Antibody Fv design against a Cesiribacter andamanensis sorting domain protein

The target was the secretion system C-terminal sorting domain-containing protein from Cesiribacter andamanensis, possibly a single domain of it.

Target sequence: MSVFPNPADGELNIEIDETTLKVKDGLLAGFEIHLYNNSNELVYSKKEVRNKLTIPVKQLPNGIYHLHFLHPTGSQVRHVIIQH

Starting Fv, numbered sequentially along each chain (H: marks heavy, L: light, and target residues have no prefix): VH: QVQLVQSGAEVKKPGASVKVSCKASGYTFDDYEHSWVRQAPGQGIEWMGWIDPEEGFKNYAQKVQGRVTMTTDRSTSTAYMDLRSLRSDDTAVYYCARQIRYSFSSFYYDNYFDVWGQGTTVTVSS VL: DVVMTQSPLSLPVTLGQPASISCRSSQSLLDVDGDNELNWFQQRPGQSPRRLIYKASNRASGVPDRFSGSGSGTDFTLKISRVEAEDVGFYYCMQNLDPNYTFGGGTKVEIK

In silico complex, binder last:
């Protein structure tokens, strides 16, 4: 999973390898993206089936955020800096 | 047996705080998020928020944002909801309920609020 | 944000007869995987709620087959094919598509 730019100003882009979205027997499954602020509170949530997602972040305060990728095959967490 | 057991009834005055506990048994506590909901007398159900014990991630309903803190104690398998600056319209039965973190590995598996606590009556009166 | 509207608010029924409860959402509850994120709960008098239906049409474990759910998008229905005395209570729909979970206002089922 690629997350860029980091730091981010206006938008945060997420690109996922299509093989990551496949479940057993090669079926594709959707994923969910959560973005949490420094207090671990949810500020963005989106379900997606495509391998790319753009998150608008220009209204979010500067700081460190936790990006949580949720998928049947597992989850990943990234630290992202938002700086305007 | 899978169950959620909540702390006993509370009577509070306006401006006070209340902390309700929800002890889980019969399952792996860390695998589930725990929601809190409330039901005012003779009224419907209002969701207040959830917390994930493993990561500490949480989501609070806007109506209670700023007055609520949800925590967990993983060593005792217990979720807590602390509501501050109580008002008379906070009088309700408070329930905890479990929900599973999102996962497609269980395509037909859905555990949103599949187990509920017995409820905790909180009365706020002057 | 997602408003859930139930009808009727009160549903008096005769034992052994069918009952039907409607739930409408202000936004589509159809997710990107084609599932409707709509749940039905039963609350018997003096008891905690229990889950009846998930993803609009799937019965939860231990729920009798007289309960069925249907619908898609914004319009959903809970049906009880033959009402029994133990079915008295309140019924609530809930959406979990939006991260701010919202419930319908409830439908009271009572025996007339």
């Amino acid at each position: 999973m690629s997350v860029f730019p980091n730091p981010a100003d206006g938008e945060l882009n997420i690109e996922i390898d299509e093989t990551t979205l496949k479940v057993k027997d090669g079926l594709l499954a959707g994923f969910e993206i959560h973005l949490y602020n420094n207090s671990n509170e949810l500020v963005y949530s989106k379900k997606e089936v495509r391998n790319k997602l753009t998150i608008p972040v220009k209204q979010l305060p500067n700081g460190i955020y936790h990006l949580h990728f949720l998928h049947p095959t597992g989850s990943q967490v990234r630290h992202v800096i938002i700086q305007h | 047996q899978v169950q959620l057991v909540q702390s006993g009834a509370e009577v509070k005055k306006p401006g006070a705080s209340v902390k309700v506990s929800c002890k889980a048994s019969g399952y792996t506590f860390d695998d589930y998020e725990h929601s809190w909901v409330r039901q005012a007398p003779g009224q419907g159900i209002e969701w207040m928020g959830w917390i994930d014990p493993e990561e500490g991630f949480k989501n609070y309903a806007q109506k209670v944002q700023g007055r609520v803190t949800m925590t967990t104690d993983r060593s005792t398998s217990t979720a807590y909801m602390d509501l501050r600056s109580l008002r008379s319209d906070d009088t309700a039965v408070y329930y905890c309920a479990r929900q599973i973190r999102y996962s497609f590995s269980s395509f037909y598996y859905d555990n949103y609020f599949d187990v509920w606590g017995q409820g905790t009556t909180v009365t706020v009166s002057s | 944000d997602v408003v859930m509207t139930q009808s009727p608010l009160s549903l008096p029924v005769t034992l052994g007869q069918p009952a039907s409860i409607s739930c409408r959402s202000s936004q589509s509850l159809l997710d990107v995987d084609g599932d409707n994120e709509l749940n039905w709960f039963q609350q018997r008098p003096g008891q905690s709620p229990r889950r009846l239906i998930y993803k609009a049409s799937n019965r939860a474990s231990g729920v009798p087959d007289r309960f069925s759910g249907s619908g898609s998008g914004t319009d959903f229905t809970l049906k009880i094919s033959r009402v029994e005395a133990e079915d008295v209570g309140f019924y609530y729909c809930m959406q979990n598509l939006d991260p701010n979970y919202t419930f319908g206002g409830g439908t009271k089922v009572e025996i007339k």

Every structure and binding effect described here was computed, not measured.

Trial 1. With L:p.Pro99Arg, the binder was expected to bind about as tightly as before. In CDR-L3, the proline had rested against Leu42, whereas the longer arginine reached His34. One contact apparently replaced another, and the starting Fv remained the working design.

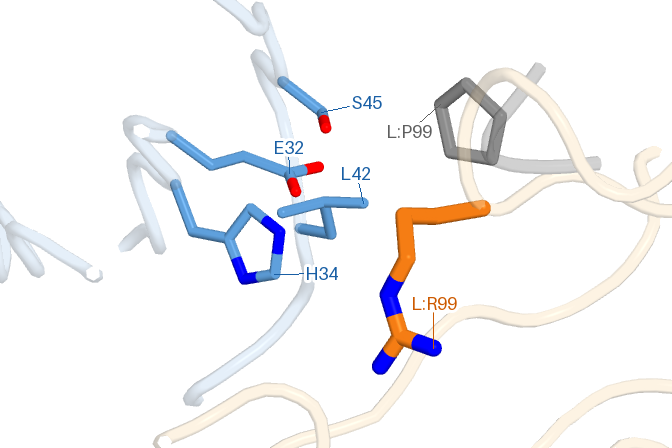
L:p.Pro99Arg near target Glu32, His34, Leu42 and Ser45, with the old side chain gray, the new one orange and target residues blue. Only one of the repeated predictions is pictured each time, with dashes for its possible hydrogen bonds; some don't hold up in repeat predictions, and the text doesn't count them.

Trial 2. With H:p.Phe107Glu in place, predicted binding rose. The CDR-H3 phenylalanine had touched Val23 and Ala29, but the glutamate found no steady partner. Elsewhere, H:Tyr60 met Glu41. These contacts did not clearly explain the gain, which was carried into the working design.

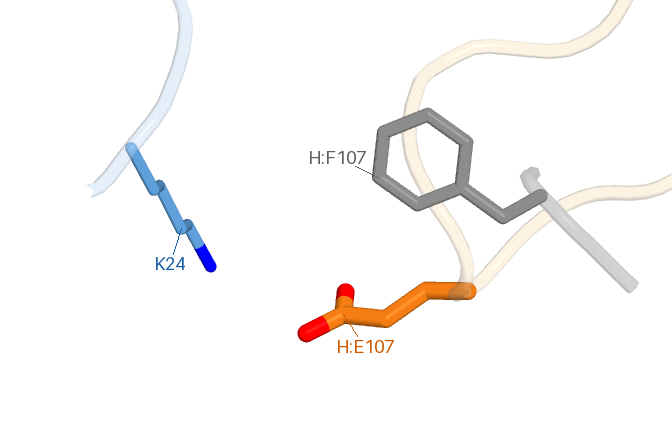
H:p.Phe107Glu near target Lys24, with the old binder laid onto the new pose.

Trial 3. With H:p.Phe57Tyr and H:p.Lys58Trp applied, binding was predicted to be greatly reduced. In CDR-H2, H:Phe57 had nestled among Tyr36, Asn40, His66 and His68, while H:Lys58 formed backbone-to-backbone hydrogen bonds with Asn40 and Leu42. The variant could not be placed reliably on the target. Either the added hydroxyl or the bulky indole may have crowded this patch, and both were dropped.

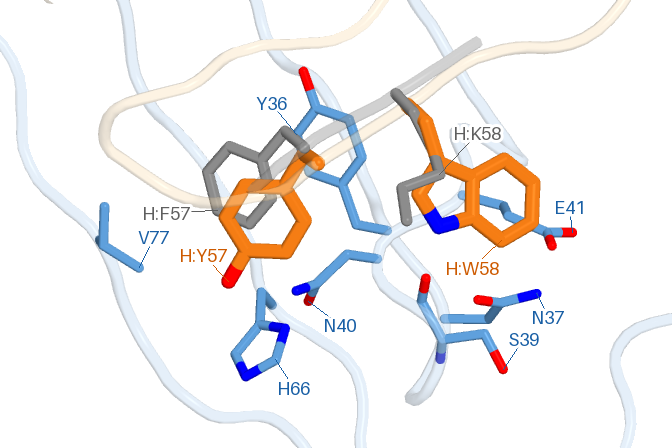
H:p.Phe57Tyr and H:p.Lys58Trp laid onto the earlier pose, near target Tyr36, Asn40, Glu41 and His66.

Trial 4. The bottom line on L:p.Asp33Phe with L:p.Pro99Arg was improved predicted binding. The CDR-L1 aspartate had only grazed Gly30, whereas phenylalanine lay against Gly30, Phe31, Lys47 and Val49, a plausible fit between a ring and largely nonpolar surfaces. L:Arg99 touched His34 and Leu42, where proline had touched Leu42 and Ser45. The pair entered the working design together.

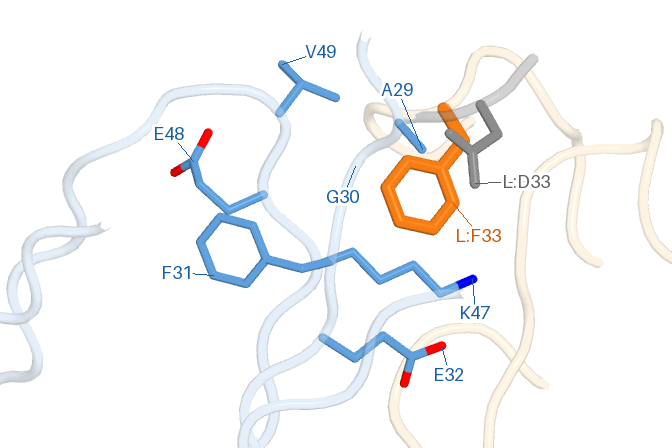
L:p.Asp33Phe near target Gly30, Phe31, Lys47 and Val49.

Trial 5. The L:p.Arg99Pro variant, modelled in complex with the target, seemed a far weaker binder. The restored proline lost His34 and only brushed Leu42 and Ser45. L:Phe33 therefore could not account for the previous gain alone. Arginine had made little difference in trial 1 but mattered in this background, and it stayed.

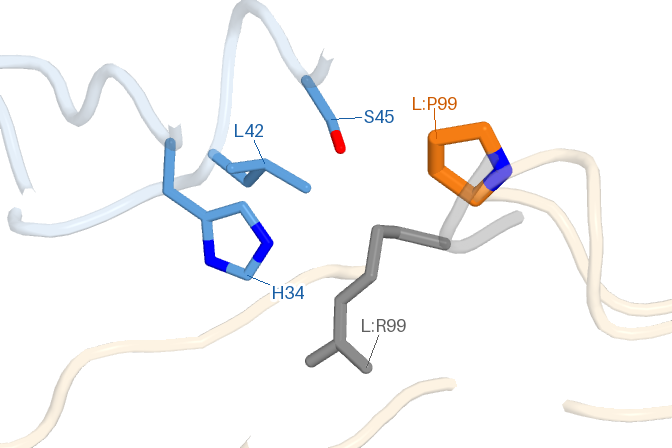
L:p.Arg99Pro near target His34, Leu42 and Ser45.

Trial 6. With L:p.Leu97Trp, the binder was expected to bind much less tightly. The CDR-L3 leucine had hardly reached Lys47, while tryptophan pressed against it and added a hydrogen bond involving the backbone. However, L:Asp31 lost its salt bridge to Lys47, and L:Val32 lost Glu48. The large ring probably disturbed the CDR-L1 grip around this lysine, outweighing new contacts here and elsewhere. Leucine was retained.

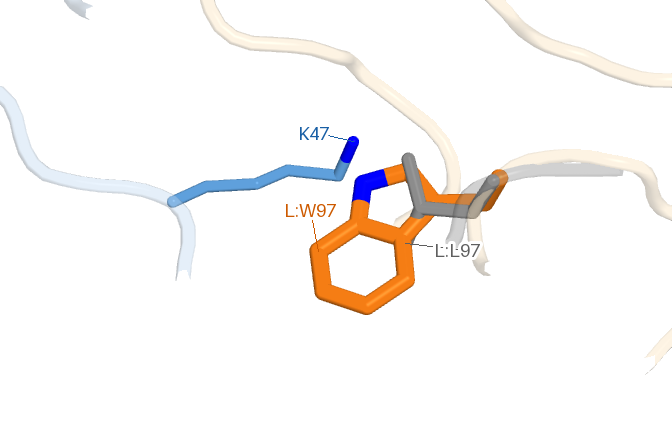
L:p.Leu97Trp near target Lys47, with the old binder laid onto the new pose.

Trial 7. With L:p.Glu37Asp in place, predicted binding stayed about level. Both acids formed a salt bridge from CDR-L1 to Lys47, whose flexible side chain could presumably accommodate the shorter partner. The working design kept glutamate.

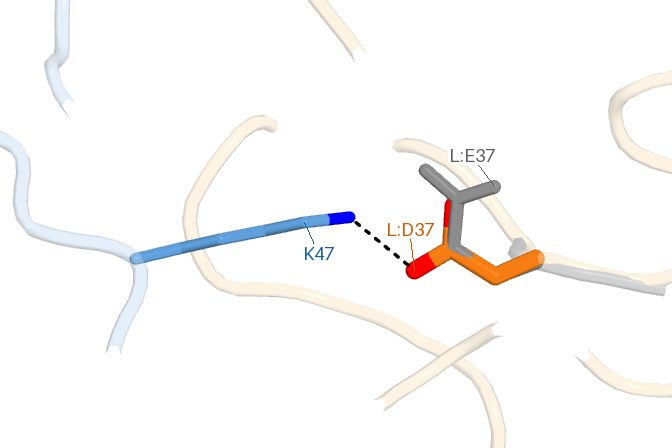
L:p.Glu37Asp near target Lys47.

Trial 8. With H:p.Trp50Leu applied, modelled binding was sharply reduced. The CDR-H2 tryptophan had leaned on Tyr36, and the leucine variant had no dependable docked position. Leucine likely lacked the broad aromatic face needed to meet the tyrosine or support the surrounding loops. Tryptophan stayed.

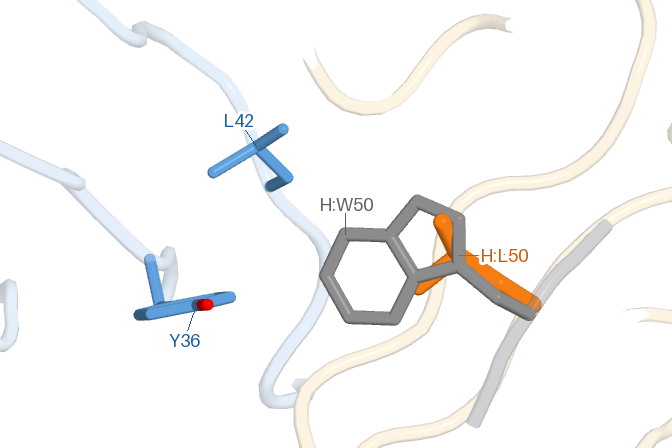
H:p.Trp50Leu laid onto the earlier pose, near target Tyr36 and Leu42.

Trial 9. The bottom line on H:p.Phe104Ser was essentially unaffected predicted binding. The CDR-H3 ring had covered His71 and Pro72, while serine only skimmed Pro72. That packing apparently contributed little, but removing it offered no advantage, so the working design was unchanged.

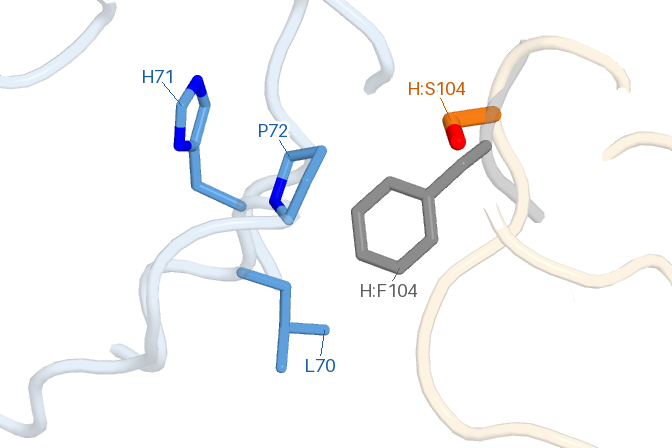
H:p.Phe104Ser near target Leu70, His71 and Pro72.

Trial 10. The variant carrying H:p.Gly56Ser and L:p.Arg99Ser seemed a far weaker binder when modelled with the target. H:Gly56 in CDR-H2 had lightly touched Asn40, and L:Arg99 had spanned His34 and Leu42. No trustworthy complex emerged. Given trial 5, losing the arginine's reach was a plausible cause, although this pair did not isolate it. Neither mutation was kept.

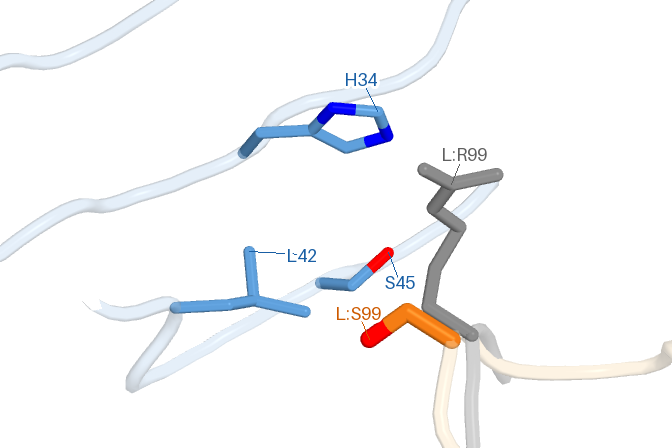
L:p.Arg99Ser laid onto the earlier pose, near target His34, Leu42 and Ser45.

Trial 11. With H:p.Glu55Phe, the binder was expected to bind more tightly. The CDR-H2 glutamate had made a backbone hydrogen bond with Asn40, whereas phenylalanine settled against His68 and Val77. H:Phe57 also gained Val77, and H:Lys58 packed against Asn40. The neighboring rings probably buried more of this strand surface together, and H:Phe55 joined the working design.

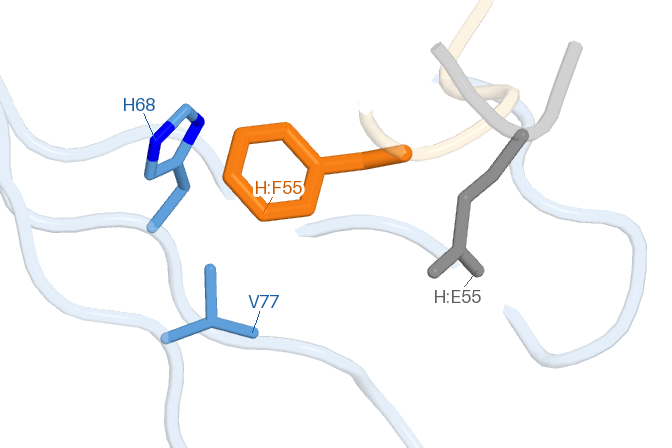
H:p.Glu55Phe near target His68 and Val77.

Trial 12. With H:p.Phe57Leu in place, predicted binding fell. Leucine kept Tyr36, Asn40 and His68 but missed His66 and Val77, and H:Phe55 slipped off His68 and Val77. A smaller hydrophobe apparently could neither fill the site nor brace the adjacent ring. Phenylalanine was retained.

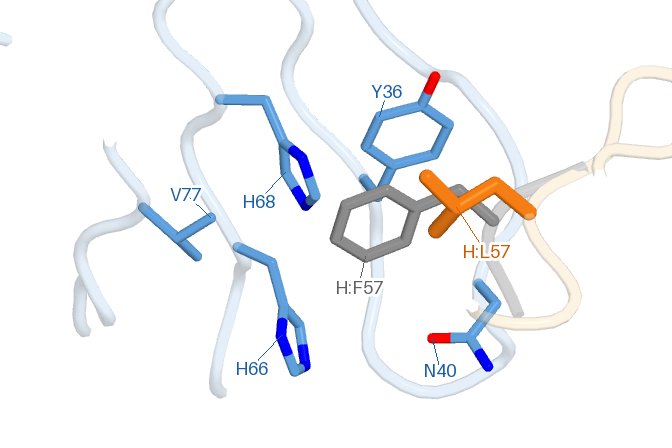
H:p.Phe57Leu near target Tyr36, Asn40, His66, His68 and Val77.

Trial 13. With H:p.Gly56Thr applied, predicted binding was roughly maintained. Threonine turned glycine's faint contact with Asn40 into a hydrogen bond, but H:Lys58 lost its packing against Asn40 and H:Tyr108 left Pro72. The changes may have cancelled out, and glycine stayed. Tolerance of threonine also pointed toward L:Ser99 as the likelier problem in trial 10.

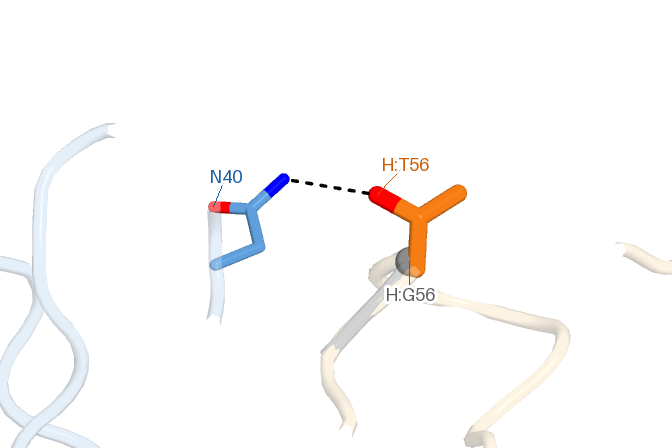
H:p.Gly56Thr near target Asn40.

Trial 14. The bottom line on H:p.Tyr102Phe with H:p.Ser106Glu was little change in predicted binding. In CDR-H3, the ring at H:102 kept Leu70 and exchanged Glu32 for His71, while neither residue at H:106 engaged the target steadily. The tyrosine hydroxyl seemed dispensable in this combination. The pair was not adopted.

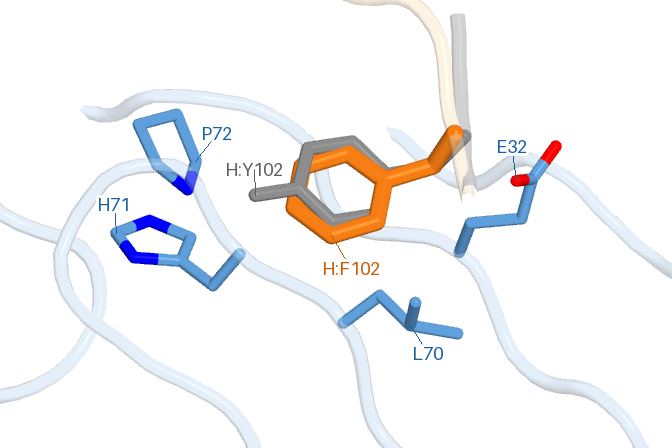
H:p.Tyr102Phe near target Glu32, Leu70, His71 and Pro72.

Trial 15. The H:p.Phe57Glu variant, modelled with the target, seemed a much weaker binder. It gave no convincing bound arrangement, where phenylalanine had contacted Tyr36, Asn40, His66, His68 and Val77. A carboxylate would lose the ring's packing and be costly to bury, which may explain why it fared worse than leucine. H:Phe57 stayed.

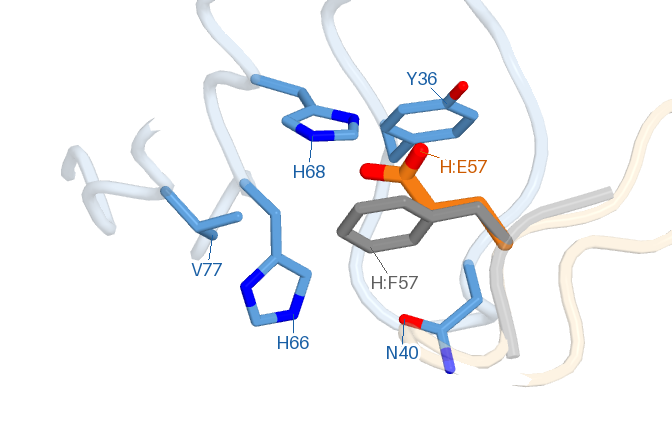
H:p.Phe57Glu laid onto the earlier pose, near target Tyr36, Asn40, His66, His68 and Val77.

Trial 16. With H:p.Gly56Asn and L:p.Glu37Asp, the binder was expected to bind about as tightly. Asparagine, like glycine, scarcely met Asn40, and aspartate again preserved the Lys47 salt bridge. The same neighboring contacts were lost as with H:Thr56, at little apparent cost. The working design stood.

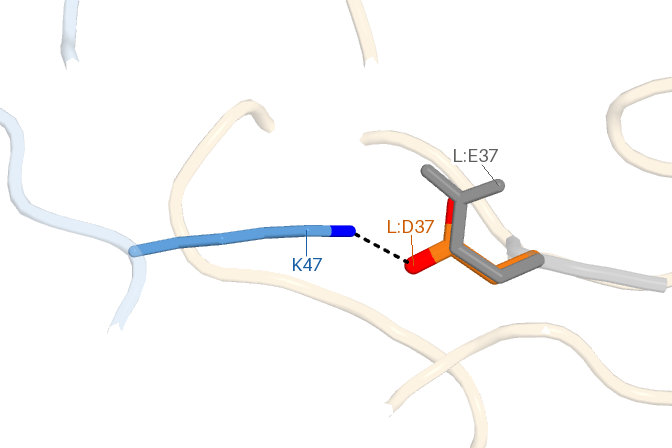
L:p.Glu37Asp near target Lys47.

Trial 17. With H:p.Glu33Tyr and H:p.Lys58Arg in place, predicted binding stayed about level. The CDR-H1 glutamate had no stable target contact, and tyrosine only approached His34, Tyr36 and Leu70. H:Arg58 lost lysine's packing against Asn40 and Glu41 but kept the backbone hydrogen bonds to Asn40 and Leu42, suggesting that these mattered more. L:Arg99 shifted from His34 to Val43. Neither mutation was carried forward.

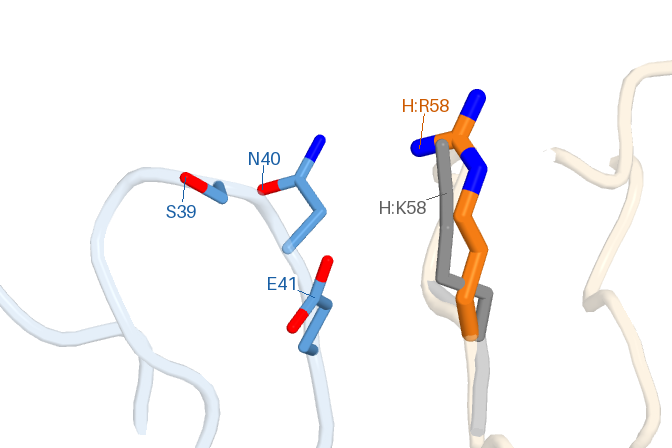
H:p.Lys58Arg near target Ser39, Asn40 and Glu41.

The best design overall was the one from trial 11, carrying H:p.Glu55Phe, H:p.Phe107Glu, L:p.Asp33Phe and L:p.Pro99Arg. It was predicted to bind far better than the starting Fv, with a confidently modelled interface.

Final sequence: VH: QVQLVQSGAEVKKPGASVKVSCKASGYTFDDYEHSWVRQAPGQGIEWMGWIDPEFGFKNYAQKVQGRVTMTTDRSTSTAYMDLRSLRSDDTAVYYCARQIRYSFSSEYYDNYFDVWGQGTTVTVSS VL: DVVMTQSPLSLPVTLGQPASISCRSSQSLLDVFGDNELNWFQQRPGQSPRRLIYKASNRASGVPDRFSGSGSGTDFTLKISRVEAEDVGFYYCMQNLDRNYTFGGGTKVEIK

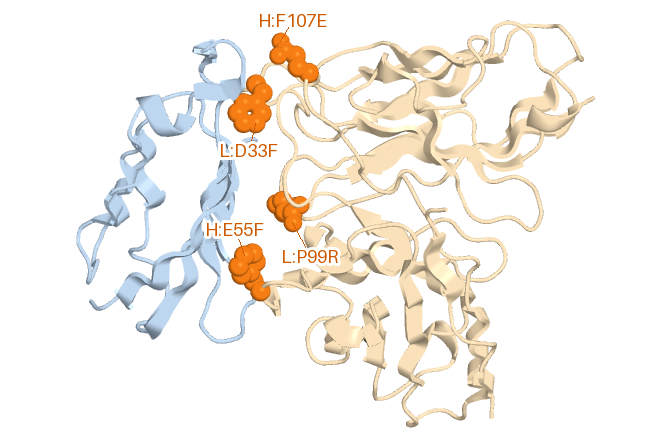
The whole final complex, with the target pale blue, the binder pale orange and side chains that differ from the start as orange spheres.

The predictions favored an aromatic CDR-H2 against the target's strands: H:Trp50 on Tyr36, H:Phe55 on His68 and Val77, and H:Phe57 among Tyr36, His66, His68 and Val77. Beside these, H:58 paired its backbone with the Asn40 to Leu42 loop, with either lysine or, in the combination tested, arginine. On the light chain, they favored L:Phe33 against Gly30, Phe31 and Val49 together with a long L:Arg99 reaching toward His34 and Leu42. Lys47 was best served by acidic partners, L:Asp31 and either acid at L:37.

In CDR-H3, glutamate was preferred to phenylalanine at H:107 for unclear reasons, and H:104 did not need a ring. Some polar side chains were tolerated at H:56 without benefit. The predictions argued against leucine at H:50, leucine or glutamate at H:57, the H:Tyr57 and H:Trp58 pair, tryptophan at L:97, and giving up L:Arg99 once L:Phe33 was present.